User: How does this minibinder sit on its target, a DUF3224 domain-containing protein from Streptosporangiales?

Target: MAGMTFQASGTFDIEAWDADKPYDEQGGNKLTRVHVGKAFHGDLVGTSSTELITVESAAGPVAYVGVEHVQGILHGREGTFVLQHSAGSEDGTPDTQWLRWLIVPTSGTGELAGIRGVGQITVAEDGSHAWALEYTLD

Starting binder: SLPLVSPKNVKFAEDTLKELGKTDPKMRKAYKEFLKLKKAGDKEALSKLIREANEEFRKNPEYSKVAAKEFRKYMPI

A model of the two together, with the target as the first chain:
Amino acid sequence: MAGMTFQASGTFDIEAWDADKPYDEQGGNKLTRVHVGKAFHGDLVGTSSTELITVESAAGPVAYVGVEHVQGILHGREGTFVLQHSAGSEDGTPDTQWLRWLIVPTSGTGELAGIRGVGQITVAEDGSHAWALEYTLD
Amino acid sequence: SLPLVSPKNVKFAEDTLKELGKTDPKMRKAYKEFLKLKKAGDKEALSKLIREANEEFRKNPEYSKVAAKEFRKYMPI
């Protein structure tokens, strides 16, 4: 039986971008592990830590995958959850960007136990990040 | 006619041309032309220059490195 669907939104700041040395540069493609820290504002007040694997190709688009562990208070509920995070571009320009930002089912803890959903991130011309989540609680 | 490039792509191309132009005379010339067309409000010519610049970024590995770095600013991280 489907529960209520909630809509949350806000902004975030990137607070850390800690890149390792590329672990593979074969063929001019640089594969790199990057730690990203975020601070969330709005309907979620909290932080996340993300471990990315990023791709910089010699001739083409940038892409990445990662897992993002969120800690904070979402609509007054305190807990944690994990997001699968992947993104890229078809032609290495902003015009063909795509994103999948999905809550991992069963990853919720505390008052966020049972959280499921999907999200979106929009980057403004000035580089600011807006986020939105559409979620349910089991 | 070809569609205009997005405002985000305009900014991406500007940042990339500016950075490359610090050390590359060809890219410095392209950056100066970019600024001229932007000031003139010639959106069709600006979009054409940007499409050509994006091709150059893709073809040249050294330009590609800089373009990839600048593109990350616009990724939905």

Model: The binder's first and fourth helices flank a target loop carrying Thr93, Pro94 and Asp95. Its tail, Met75 to Ile77, lies against the target's strands. All structures and binding effects here are computed, not measured.

User: Each round alters the incumbent, the best binder so far. What about arginine 72 to alanine with lysine 73 to aspartate?

Model: Predicted binding is greatly reduced, so the starting design stays. Arg72 forms a salt bridge with target Glu56, while Lys73 only grazes target Val123. Losing positive charge may hurt, but the variant has no reliable pose to show why.

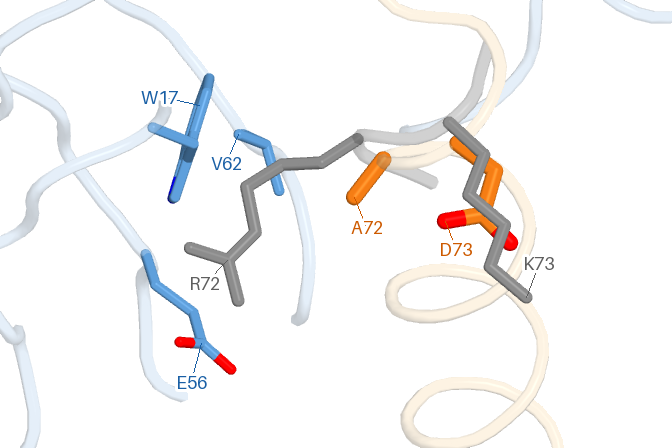
Arginine 72 to alanine and lysine 73 to aspartate near target Trp17, Glu56 and Val62, with old side chains gray, new ones orange and target residues blue. Only one of the repeated predictions is pictured each time, with dashes for its possible hydrogen bonds; the discussion ignores those that don't recur across predictions.

User: Proline 76 to lysine?

Model: This is predicted to bind more tightly and becomes the incumbent. Both residues pack against target Leu99 and Ile121, but lysine adds packing and a backbone hydrogen bond with target Gln97, giving up contacts with target Ala87 and His85. Unlike proline, lysine has a backbone NH to donate, which may suit these strands.

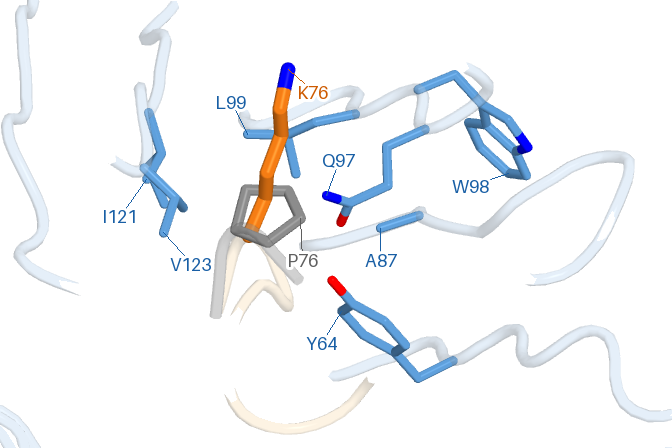
Proline 76 to lysine beside target Gln97, Leu99 and Ile121.

User: Lysine 8 to isoleucine and tyrosine 74 to lysine?

Model: The modelled interaction gets weaker, and neither is kept. Position 8 loses its hydrogen bond to the backbone of target Val123. Position 74 loses packing and a hydrogen bond with target Glu125, suggesting that the tyrosine ring fits better, though either replacement could be responsible.

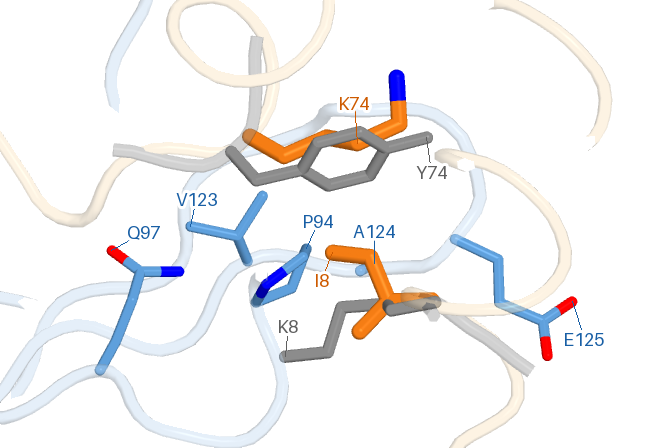
Lysine 8 to isoleucine and tyrosine 74 to lysine near target Pro94, Val123 and Glu125.

User: Lysine 8 to alanine, phenylalanine 12 to tyrosine and asparagine 54 to threonine?

Model: Together they are expected to enhance affinity, and all carry forward. Ala8 gives up lysine's hydrogen bond and most of its packing. Like their predecessors, Tyr12 rests on target Thr93 and Pro94, and Thr54 on Thr93. Binder Tyr74 gains packing on target Val123 and Gly127, perhaps using the freed room, but no single replacement can be credited.

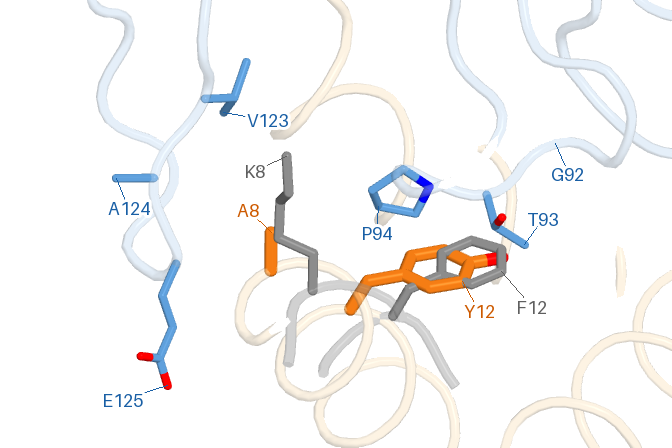
Lysine 8 to alanine and phenylalanine 12 to tyrosine near target Thr93, Pro94 and Val123.

User: Alanine 68 to lysine and lysine 76 to proline?

Model: Predicted binding falls sharply, so the incumbent stands. Lys68 gains a salt bridge with target Glu56, which Ala68 only brushes, but proline forfeits the backbone bond to target Gln97. That fits the earlier preference for Lys76, without clearing Lys68.

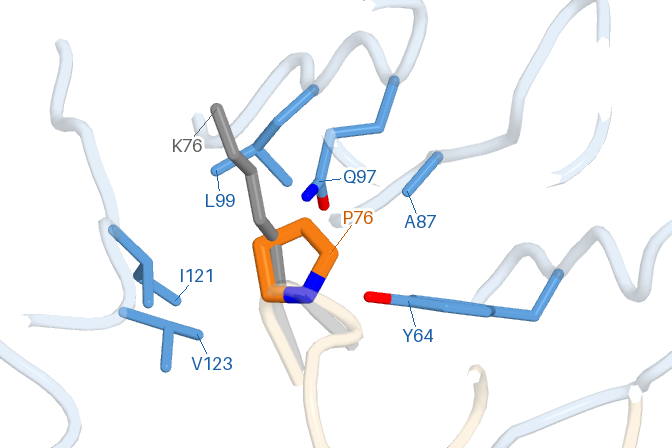
Lysine 76 to proline beside target Gln97, Leu99 and Ile121.

User: Alanine 53 to valine?

Model: Predicted binding is essentially unchanged, and alanine stays. Neither side chain in this third-helix position makes lasting contact with the target.

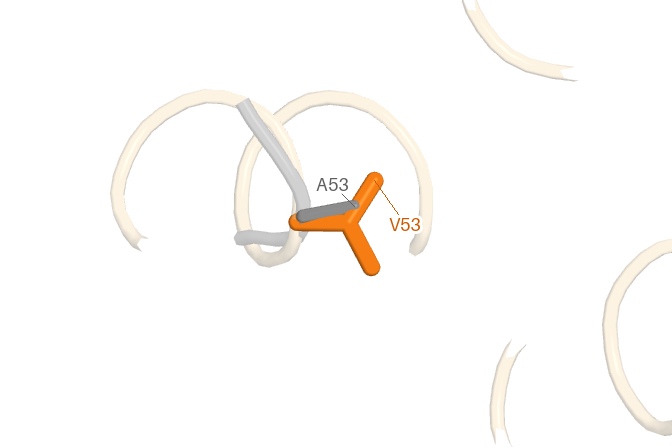
Alanine 53 to valine, with no target residue close enough to draw.

User: Alanine 68 to glutamate, arginine 72 to glutamate and isoleucine 77 to methionine?

Model: These are expected to reduce affinity greatly and are dropped. Both glutamates land near target Glu56, where like charges probably repel, and Arg72's packing on target Trp17 disappears. Met77 still touches Trp17 but trades target Val36 for Ile14, so the tail may contribute too.

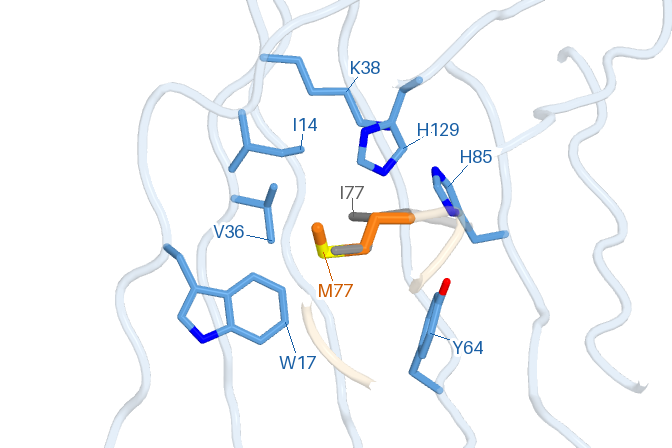
Isoleucine 77 to methionine among target Ile14, Trp17 and Val36.

User: Asparagine 9 to methionine and glutamate 70 to histidine?

Model: The modelled interaction gets stronger, making this the incumbent. Met9 exchanges asparagine's hydrogen bonds for packing along target Thr93, Pro94 and Asp95, and binder Arg58 gains a salt bridge with target Asp91. A flexible nonpolar chain may suit that loop. Position 70 has no steady contact either way, though removing its negative charge could also help.

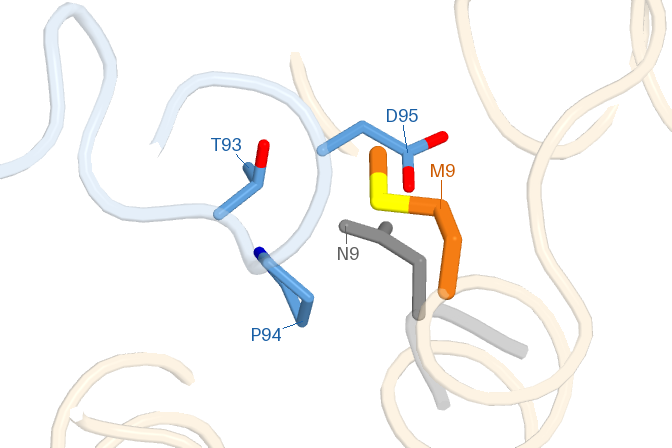
Asparagine 9 to methionine against target Thr93, Pro94 and Asp95.

User: Proline 25 to lysine and serine 64 to alanine?

Model: Predicted binding holds about level, and neither is adopted. Position 25 stays off the interface. Binder Ser64 has no steady contact in the incumbent, and alanine merely skims target Ala58.

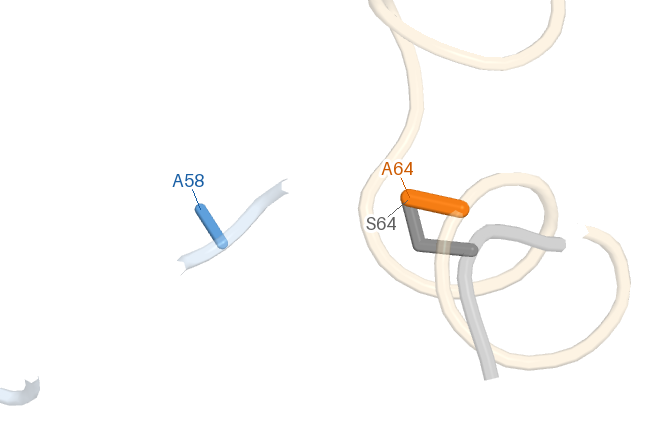
Serine 64 to alanine near target Ala58.

User: Serine 1 to asparagine and phenylalanine 34 to leucine?

Model: Expected affinity stays much the same, so the incumbent remains. Neither the chain's start nor this second-helix position engages the target, before or after.

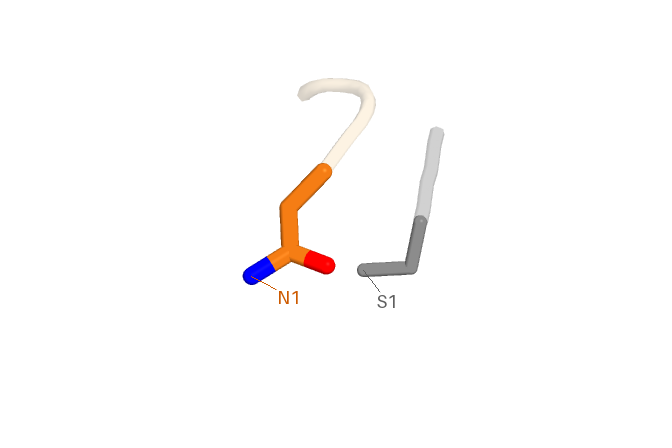
Serine 1 to asparagine, with no target residue within drawing range.

User: Proline 25 to lysine, arginine 51 to tyrosine and glutamate 62 to lysine?

Model: This variant is predicted to bind more weakly and is set aside. None of these residues, old or new, touches the target consistently, so contacts do not explain the loss.

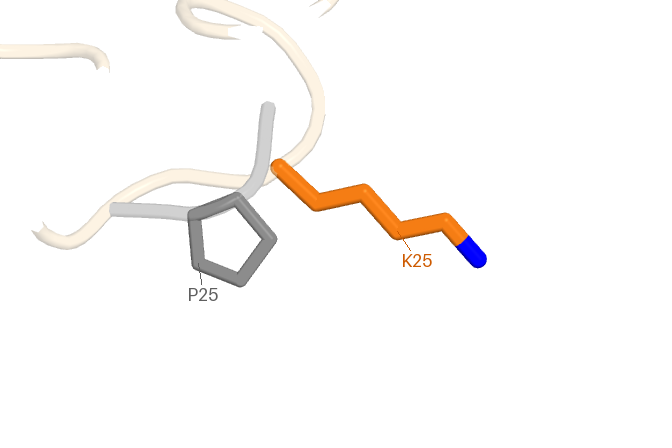
Proline 25 to lysine, with no target residue near enough to show.

User: Proline 7 to aspartate, methionine 75 to asparagine and isoleucine 77 to phenylalanine?

Model: The modelled interaction gets far weaker, and all are discarded. Asp7 puts negative charge beside target Glu125, where proline packs uncharged. Asn75 loses methionine's packing on target Tyr64. The bulkier Phe77 reaches target Leu52 and Tyr64 but leaves Val36, and binder Lys76 loses its bond to target Gln97. Repulsion and a disturbed tail are both plausible causes.

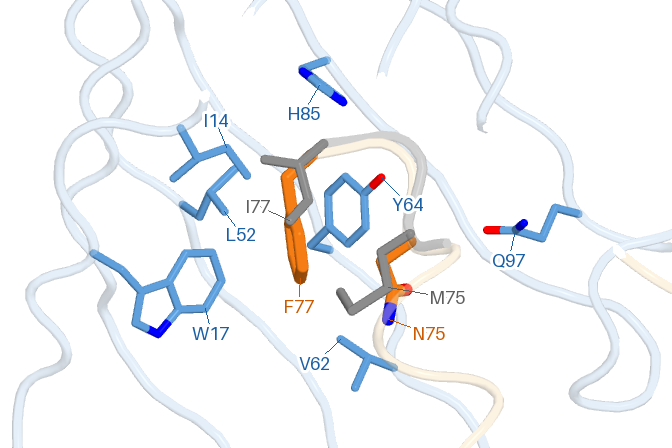
Methionine 75 to asparagine and isoleucine 77 to phenylalanine near target Trp17, Leu52 and Tyr64.

User: Serine 6 to isoleucine, alanine 8 to glutamine and methionine 9 to phenylalanine?

Model: A large drop in affinity is expected, leaving the incumbent in place. Ile6 cannot make serine's side-chain hydrogen bond to target Asp95. Gln8 adds a bond to the backbone of target Val123, and Phe9 keeps methionine's partners, yet binder Tyr74 comes off target Pro94. The larger side chains may crowd the loop.

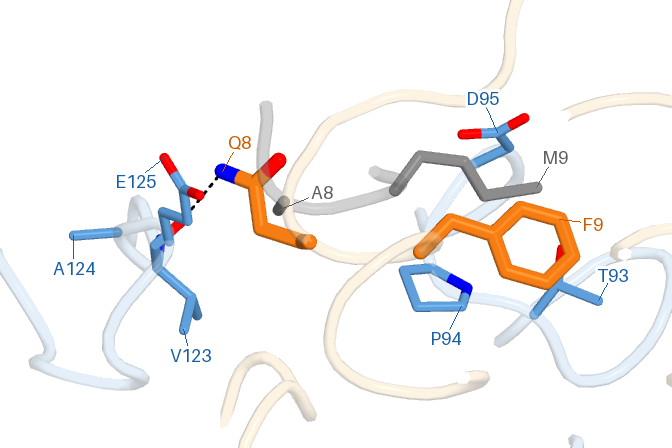
Alanine 8 to glutamine and methionine 9 to phenylalanine near target Pro94, Asp95 and Val123.

User: Tyrosine 12 to threonine and isoleucine 77 to valine?

Model: Predicted binding is much reduced, so neither carries forward. Thr12 loses the ring's hold on target Thr93 and Pro94, while Val77 trades target Ile14 and Val36 for Tyr64. The pose shifts, and binder Ser6 leaves target Asp95. Shrinking both side chains probably loosens the anchoring.

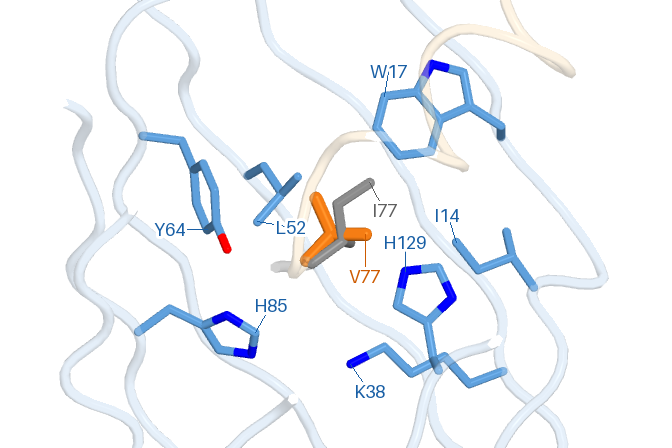
Isoleucine 77 to valine near target Ile14, Trp17 and Tyr64.

User: Proline 7 to glutamate, methionine 9 to threonine and methionine 75 to valine?

Model: The trio is predicted to bind far more weakly and is not kept. Position 7 again brings like charge to target Glu125. Thr9 hydrogen-bonds to target Asp95 but loses packing on target Thr93 and Pro94, while Val75 keeps methionine's contacts. That points tentatively to the first helix.

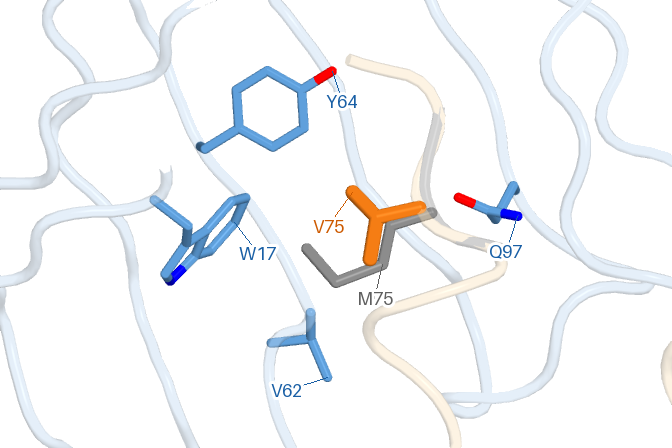
Methionine 75 to valine near target Trp17, Val62 and Tyr64.

User: Tyrosine 12 to phenylalanine and lysine 36 to arginine?

Model: Predicted binding barely moves, and the incumbent stays. Either ring covers target Thr93 and Pro94, suggesting that the hydroxyl is dispensable. Binder position 36 remains off the interface.

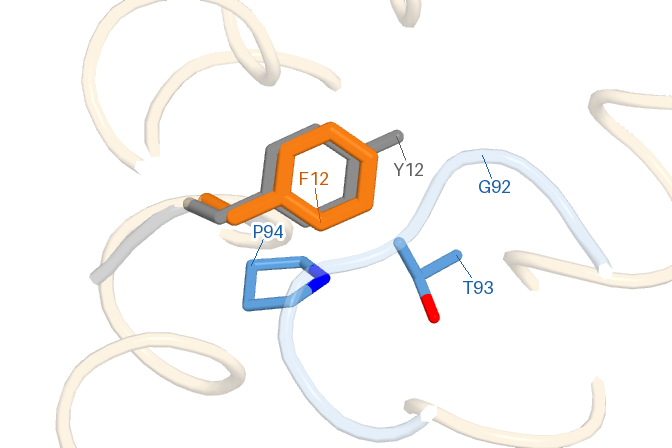
Tyrosine 12 to phenylalanine beside target Gly92, Thr93 and Pro94.

User: Which design is best overall, and what does this target want?

Model: The best carries Ala8, Met9, Tyr12, Thr54, His70 and Lys76. It is predicted to bind far more tightly than the start, with a confidently modelled interface.

Final binder: SLPLVSPAMVKYAEDTLKELGKTDPKMRKAYKEFLKLKKAGDKEALSKLIREATEEFRKNPEYSKVAAKHFRKYMKI

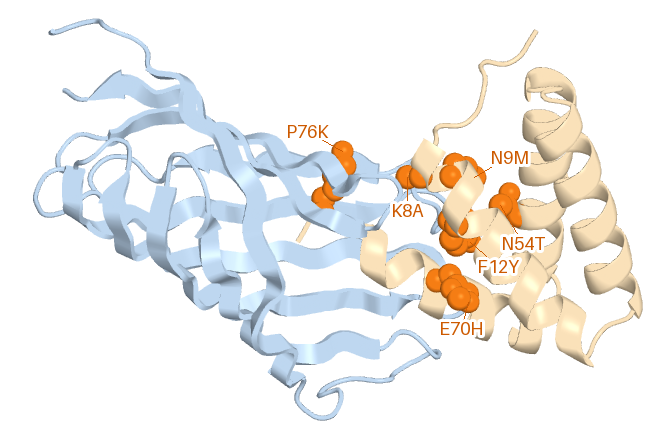
The final complex, with the target pale blue, the binder pale orange and side chains differing from the start as orange spheres.

The predictions favor covering the target's Thr93 and Pro94 with binder Met9, an aromatic ring at 12, and Phe71 and Tyr74. Beside these, they favor a small residue at 8, Ser6 hydrogen-bonding to target Asp95, and Arg58 pairing with target Asp91. In the tail they favor nonpolar Met75 on target Tyr64, Lys76 with its backbone bonded to target Gln97, and Ile77 against target Ile14, Trp17 and Val36.

They disfavor proline at 76, resizing Ile77, and acidic residues at 7, 68 or 72, near target Glu125 and Glu56. Only the lysine at 76 is isolated as a gain, so the other preferences rest on contacts and grouped replacements.